# Reading a Binding Site One Side Chain at a Time: A Minibinder on a Sterol Carrier Family Protein

The target is a bacterial sterol carrier family protein, a relative of proteins known for carrying lipids. The binder is a 93-residue minibinder that meets it mainly through two helices.

Target sequence: MNEVIKTAIHALEEKLPNGFDGSVKFEIENEGSVIVNETGCSESSDEADCTLTADKETFQDIMSGDLNSTAAFMQGKLKVDGDMGMAMRLASILA

Starting binder sequence: SEEEEEEEEIDIEFFARNFERLIRALKRMAERGGSEEAFRLARAAAENVVEEIPDPEDRAEFLAALERGSDDLDEYFEEALRTVRRIIRRRRR

Folding the sequences together gives this model.
């Protein structure tokens, strides 16, 4: 498991200790993918209802609070495929 | 440089389309019985993206529209959508 992916999983587990009501895949460009769902957070390339795509730096800035994820989406730094409402619910938790 | 000009115009239209996409998704969530969560998410989104509106008059107009709809989710979504459509029309002129 990639250290970037491992760090992302730890950060997401801290924010989502009881999992997430939905399925969202984080595609971190050139690093891999992480899925959050009702059972928690894991490295996975499976399908999800919503897929968020960005580079490593964008995800790191979002998780650190230096970049708001909705602003990143509006700027085109974060791409959202699938269920936008699910993405918005997740974004509010991560903020 | 021609790509840069198109990218700037696309960025503005891209912003308007993305914001409309956000608001419509939240309205659907509210209609499914998640209205308090949808309102909270819509307010958070608006507060976080207001600084991304490049034109200060559009920015002020957007903030005023959100304040007008602050008491009623249906009004909030309608004001937000109306403002986005107005920005799109203005940018196309």
């Amino acid at each position: 498991m990639n250290e970037v992916i491992k760090t992302a999983i730890h950060a997401l587990e801290e924010k989502l200790p009881n999992g997430f009501d939905g399925s969202v895949k984080f595609e971190i460009e050139n690093e891999g993918s992480v899925i959050v769902n009702e059972t928690g957070c894991s490295e996975s390339s499976d399908e999800a209802d919503c897929t968020l795509t960005a580079d490593k730096e964008t995800f790191q800035d979002i998780m650190s609070g230096d970049l708001n994820s909705t602003a990143a989406f509006m700027q085109g730094k974060l791409k959202v495929d699938g269920d936008m409402g699910m993405a918005m619910r997740l974004a509010s938790i991560l903020a | 440089s021609e790509e840069e000009e198109e990218e700037e115009e696309i960025d503005i239209e891209f912003f308007a389309r993305n914001f409309e996409r956000l608001i419509r998704a939240l309205k659907r969530m509210a209609e499914r019985g998640g209205s308090e969560e949808a309102f909270r998410l819509a307010r958070a989104a608006a507060e976080n993206v207001v600084e991304e509106i490049p034109d200060p008059e559009d920015r002020a107009e957007f903030l005023a529209a959100l304040e007008r709809g602050s008491d009623d989710l249906d009004e909030y979504f309608e004001e937000a959508l109306r403002t986005v459509r107005r920005i799109i029309r203005r940018r196309r002129r």

The chemical problem is a mixed surface. The target offers oily, flexible methionines (M74, M84, M88) and an aromatic ring at F73. Among them sit small residues such as A71, G76 and G85, polar side chains at N68, Q75 and S92, and exposed backbone around V80. A binder has to cover the greasy parts, satisfy the polar ones and fit closely where the surface has little side chain to offer.

In the starting design, helix 1 does much of this work. F14 lies against G76, F15 and F19 against M74, and N18 against F73 and M74. R21 hydrogen-bonds to the backbone of V80, while L22, A25 and L26 cover M84 and M88. Helix 2 adds L41 near M88 and R89, N48 at N68, V49 at M74, and E52 at A71 and Q75.

Every structure and every binding outcome here is computed, not measured, so whether any of these designs really binds is unknown. Each variant is compared with the reference, the best design so far, which at first is the starting design.

## L22G: leucine to glycine

Would ordering L22G give me a better binder than I have now?

Result: No, a worse binder is predicted. The reference stays.

L22 sits in the middle of helix 1, where it covers the target's F73, M84 and M88. With G22 the model no longer settles on a trustworthy placement, so no new contacts can be read. The likely reason is lost oily surface: glycine has no side chain to set against these three residues.

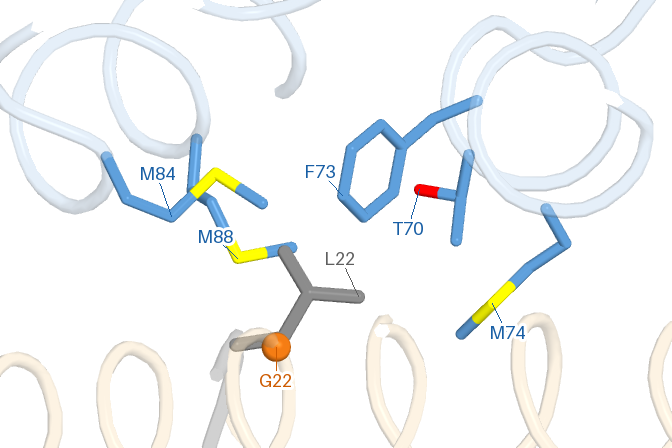
Close-up of L22G, with the old side chain gray, the new one orange and the target's T70, F73, M74, M84 and M88 blue. The close-ups each come from a single predicted structure, whose polar contacts are dashed; the text follows the consensus of the predictions, so the two can differ.

## A25E: alanine to glutamate

Is the A25E variant predicted to be the better binder here?

Result: No, predicted worse. The reference stays.

A25 is one turn along helix 1 from L22, and its small side chain rests against the target's M84. E25 leaves the model without a dependable pose. Presumably a longer, negatively charged side chain is a poor replacement for a small, nonpolar one beside a methionine.

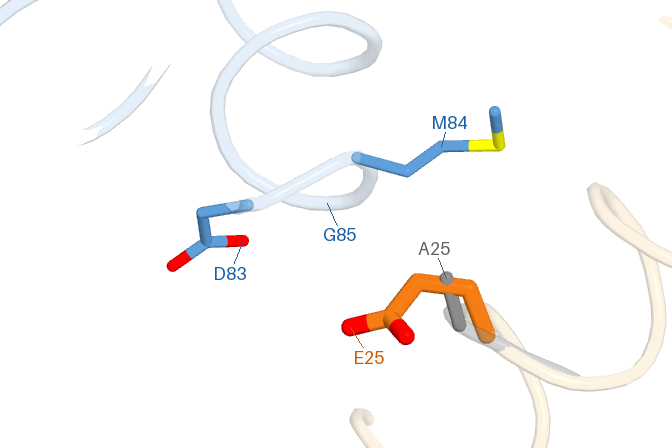
Close-up of A25E beside the target's D83, M84 and G85.

## R21H: arginine to histidine

Classify the effect of R21H on interface affinity: enhancing, neutral, or detrimental?

Result: Detrimental, by prediction. The reference stays.

R21, also in helix 1, does two jobs: its side chain hydrogen-bonds to the backbone of the target's V80 and lies along M84. For H21 the predicted placement is too uncertain to show what replaces them. Histidine is shorter and less reliably charged, so it probably cannot stand in for arginine's long, positive side chain.

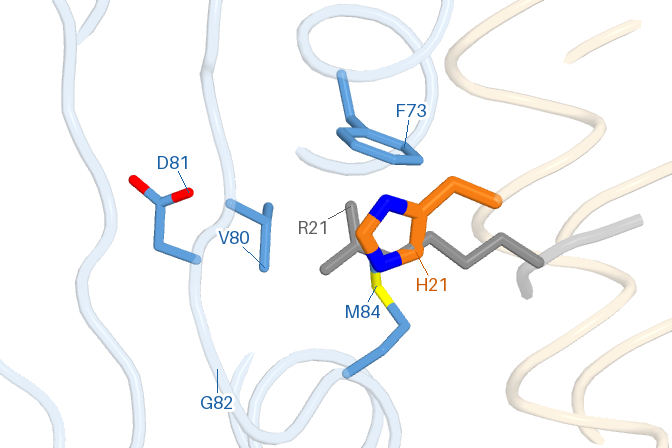
Close-up of R21H near the target's F73, V80, D81, G82 and M84.

## E37D: glutamate to aspartate

Explain how E37D changes binding to the target.

Result: It is predicted to leave binding about as is. The reference stays.

E37 is in helix 2, at the margin of the interface, with only a glancing contact to the target's R89. D37 makes an equally slight one with S92 instead. Elsewhere, the binder's E52 no longer sits against A71. The swap keeps the negative charge and trims the side chain a little, which suits a small effect at a position that touches so little.

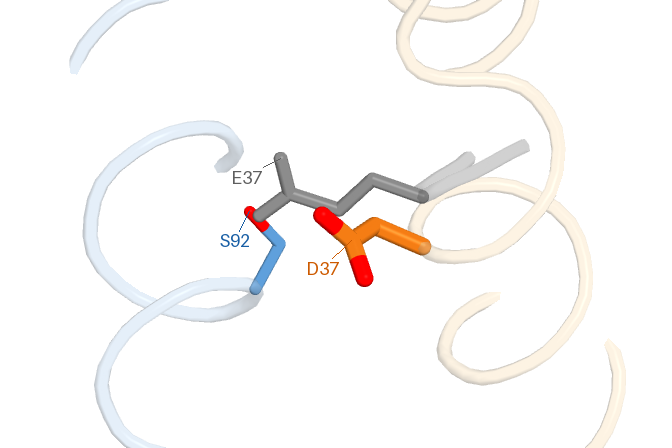
Close-up of E37D, the old binder laid onto the new pose, with the target's S92.

## E37Y: glutamate to tyrosine

Would ordering E37Y give me a better binder than I have now?

Result: No, an equivalent binder is expected. The reference stays.

This is a bolder swap at the same position, replacing a charged side chain with a large aromatic one. Y37 gives up the faint contact with the target's R89 and gains a hydrogen bond to S92. That looks like progress on paper, yet the predicted ranking hardly moves. One new polar contact at the margin may simply count for little.

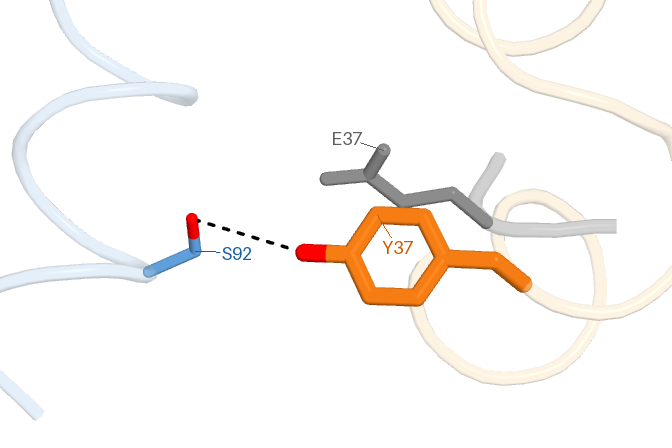
Close-up of E37Y, the old binder laid onto the new pose, with the target's S92.

## R21W: arginine to tryptophan

Is the R21W variant predicted to be the better binder here?

Result: No, predicted worse. The reference stays.

Back in helix 1, the reference's R21 still bonds to the V80 backbone and covers M84. Tryptophan offers plenty of surface for a methionine, but the model finds no pose it can stand behind. Like histidine, it lacks arginine's long, flexible, positively charged chain, and that shared loss is the simplest explanation for both results.

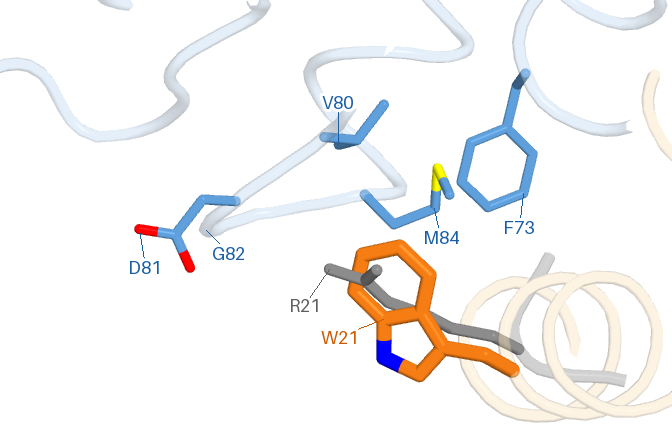
Close-up of R21W near the target's F73, V80, D81, G82 and M84.

## L22K: leucine to lysine

Classify the effect of L22K on interface affinity: enhancing, neutral, or detrimental?

Result: Detrimental, by prediction. The reference stays.

L22 again faces F73, M84 and M88 on the target. Lysine, unlike glycine, has a long side chain, but it ends in a positive charge, and the variant's pose is not predicted with confidence. Taken with L22G, this suggests that the position needs a side chain that is both present and oily.

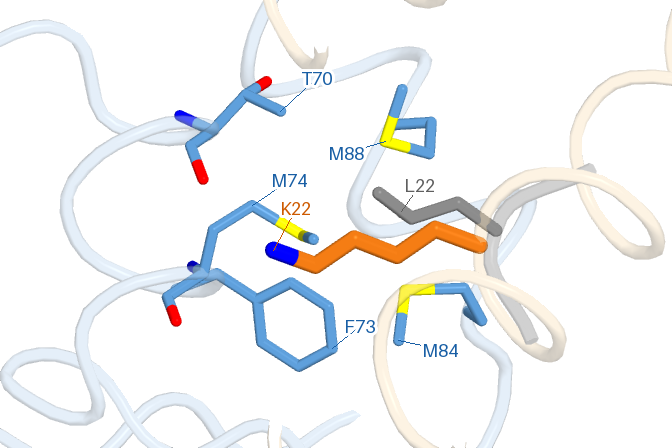
Close-up of L22K, the variant laid onto the earlier design's pose, with the target's T70, F73, M74, M84 and M88.

## E52R: glutamate to arginine

Explain how E52R changes binding to the target.

Result: It leaves predicted binding about as is. The reference stays.

E52, in helix 2, lies against the target's A71 and Q75 and hydrogen-bonds to Q75. R52 reverses the charge and keeps only a faint touch on Q75. Meanwhile the binder's N48 moves into contact with A71, which may offset part of the loss. E52's contacts look replaceable, even though they include a hydrogen bond.

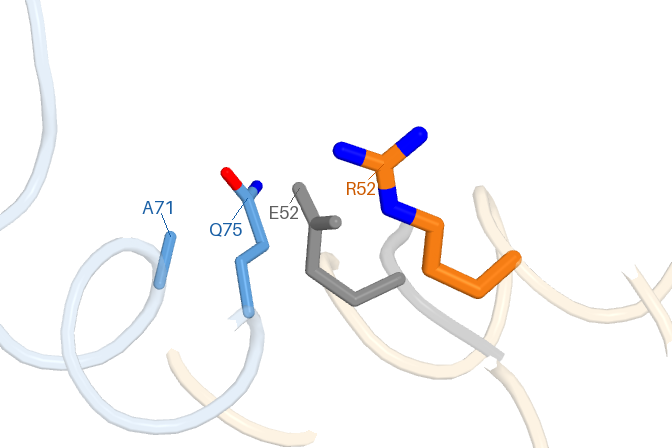
Close-up of E52R beside the target's A71 and Q75.

## N18L: asparagine to leucine

Would ordering N18L give me a better binder than I have now?

Result: No, a worse binder is predicted. The reference stays.

N18 sits in helix 1 against the target's F73 and M74, so an oily leucine might seem a natural match. Instead, the modelled complex loses its confident placement. Leucine is similar in size but cannot hydrogen-bond through its side chain, so polarity is probably part of what this position supplies.

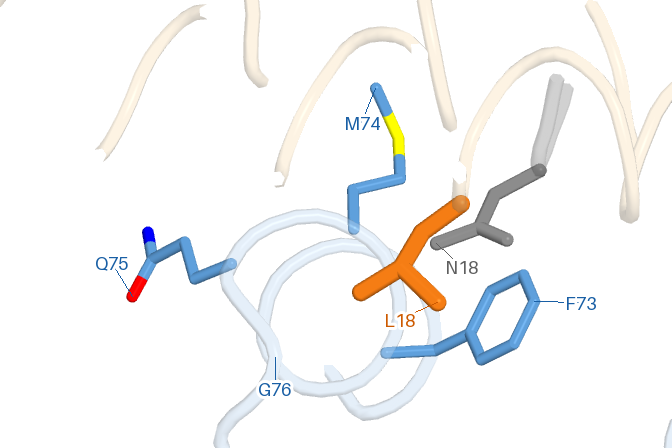
Close-up of N18L near the target's F73, M74, Q75 and G76.

## A44I: alanine to isoleucine

Is the A44I variant predicted to be the better binder here?

Result: Yes, predicted better. A44I becomes the new reference.

Position 44 is in helix 2. Neither the old alanine nor the new isoleucine holds a steady contact with the target in this comparison, and E52 loses its packing against A71. The contacts therefore do not explain the gain. Isoleucine is larger and oilier, but how that helps remains open.

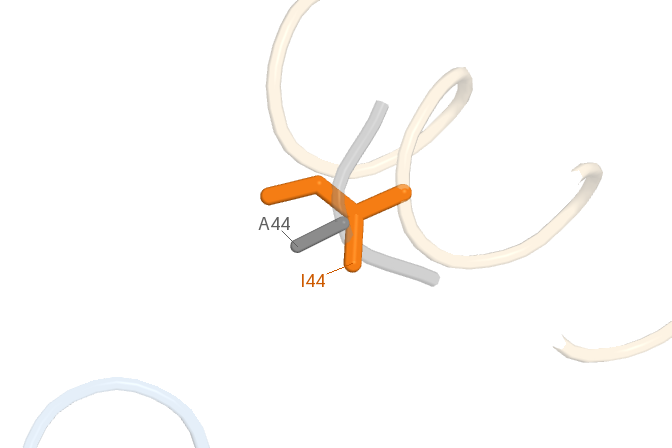
Close-up of A44I, where no target residue is close enough to be drawn.

## N18D: asparagine to aspartate

Classify the effect of N18D on interface affinity: enhancing, neutral, or detrimental?

Result: Strongly detrimental, by prediction. The reference remains the A44I design.

In this reference, N18 hydrogen-bonds to the backbone of the target's F73 and M74 as well as packing on both residues. D18 is almost the same size, yet the variant falls far behind and has no reliable pose. The swap exchanges a neutral amide for a negative charge, which is likely what the site rejects. Leucine kept the position neutral but lost the amide too.

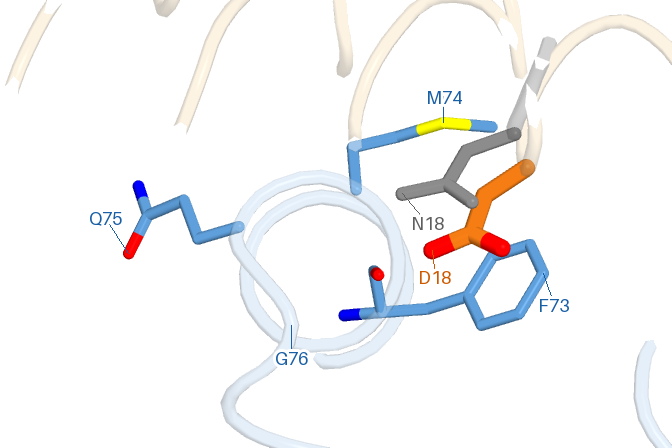
Close-up of N18D near the target's F73, M74, Q75 and G76.

## F15W: phenylalanine to tryptophan

Explain how F15W changes binding to the target.

Result: It is predicted to leave binding about as is. The reference stays.

F15, near the start of helix 1, packs against the target's M74 and Q75. W15 keeps M74 and lets go of Q75. The larger aromatic ring brings no predicted advantage, and the lost contact no clear penalty.

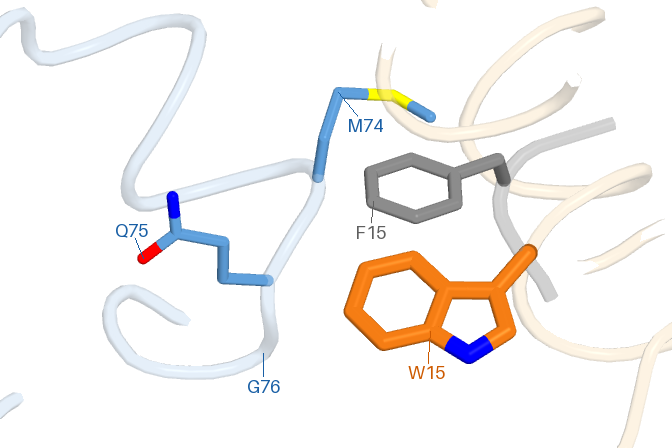
Close-up of F15W beside the target's M74, Q75 and G76.

## F15V: phenylalanine to valine

Would ordering F15V give me a better binder than I have now?

Result: Yes, a far better binder is predicted. F15V joins A44I in the new reference.

V15 keeps the packing on the target's M74 and drops Q75, exactly the contact change seen with tryptophan. The contact list therefore cannot account for so large a gain. Side-chain size is what separates the two variants, so a compact, oily residue may simply fit better here than a bulky ring.

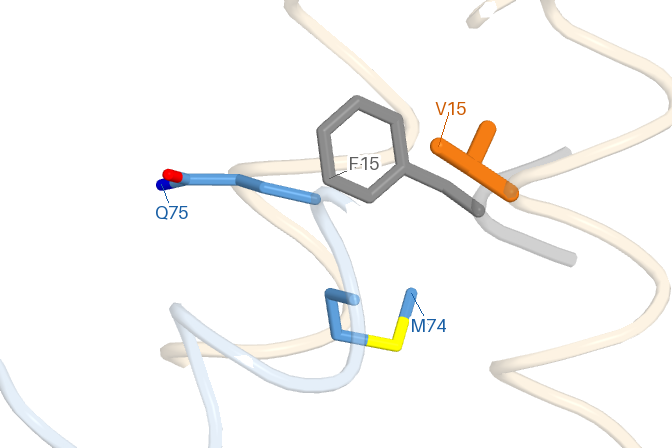
Close-up of F15V beside the target's M74 and Q75.

## L41F: leucine to phenylalanine

Is the L41F variant predicted to be the better binder here?

Result: Yes, predicted better. L41F is carried forward with A44I and F15V.

L41, in helix 2, makes only light contact with the target's T70 and M88 in this reference. F41 packs firmly on M88, and the binder's I10 now reaches Q75 as well. A broad aromatic ring gives a methionine more oily surface to rest on, which probably contributes.

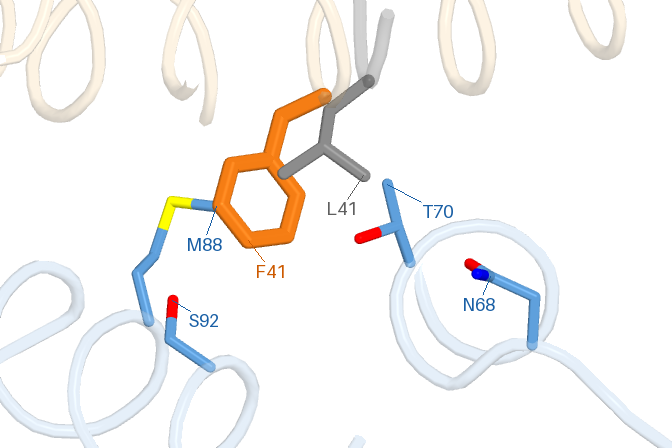
Close-up of L41F near the target's N68, T70, M88 and S92.

## F14I: phenylalanine to isoleucine

Classify the effect of F14I on interface affinity: enhancing, neutral, or detrimental?

Result: Detrimental, by prediction. The reference stays.

F14 is the neighbor of position 15 in helix 1, but it faces a different residue, the target's G76. I14 is still oily, yet it holds no steady contact with the target. The smaller side chain probably gives up surface that the aromatic ring was covering.

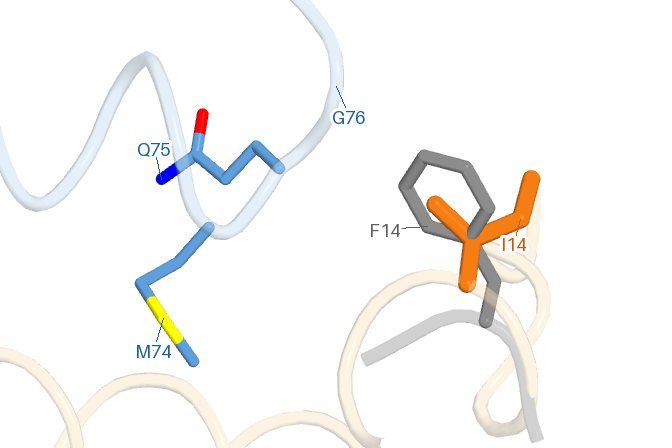
Close-up of F14I beside the target's M74, Q75 and G76.

## I10D: isoleucine to aspartate

Explain how I10D changes binding to the target.

Result: It leaves predicted binding about as is. The reference stays.

I10 sits in the loop before helix 1 and packs on the target's Q75. D10 loses that contact and puts a charge where there was an oily side chain, at no clear predicted cost. This edge contact appears to be dispensable.

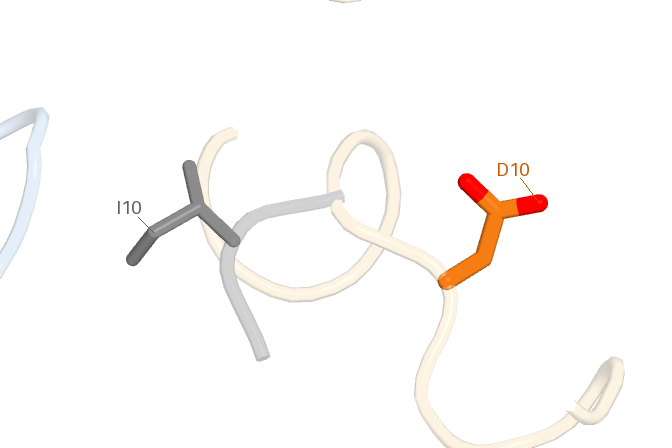
Close-up of I10D, the old binder laid onto the new pose, with no target residue close enough to be drawn.

## The final design

The overall best design carries three swaps, A44I, F15V and L41F, and is predicted to be far better than the start.

Final binder sequence: SEEEEEEEEIDIEFVARNFERLIRALKRMAERGGSEEAFRFARIAAENVVEEIPDPEDRAEFLAALERGSDDLDEYFEEALRTVRRIIRRRRR

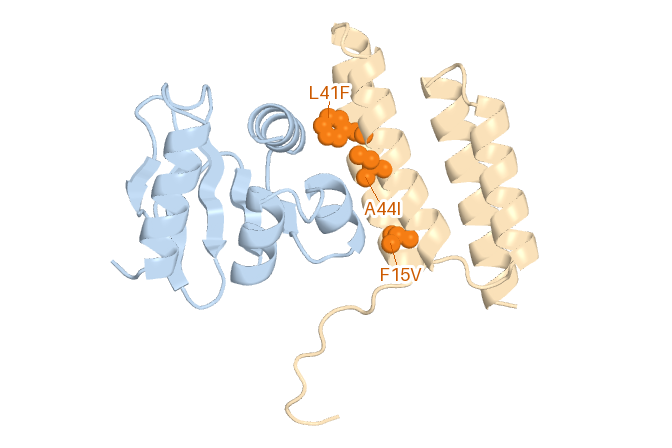
The whole final complex, with the target pale blue, the binder pale orange and the side chains that differ from the start shown as orange spheres.

Its interface is predicted with confidence. R21 now hydrogen-bonds to the backbone of both V80 and G82 on the target, and N18 keeps its bonds to the backbone of F73 and M74. I44 packs on N68, T70 and A71 in this model, a contact absent when A44I was first compared, so it is only a possible clue to that gain.

## What this target wants from a binder

The predictions favor a helix 1 that combines oily cover with two precise polar contacts. Position 22 should be oily and substantial, since both glycine and lysine fare worse against the methionines. Position 25 should stay small and uncharged beside M84; only glutamate was tried there. Position 14 favors an aromatic ring against G76, while position 15 favors compact valine over either aromatic residue at M74.

The polar contacts look just as demanding. Position 18 favors asparagine's neutral amide, with aspartate's negative charge the costliest swap there. Position 21 favors arginine, which neither histidine nor tryptophan replaces.

On helix 2, phenylalanine at 41 suits M88, and isoleucine at 44 helps for reasons still unclear. Positions 10, 37 and 52 tolerate the swaps tried, so they look like poor places to seek large gains. Above all, the predictions advise against putting charge into the oily center or trading away the side chains that reach the target's backbone.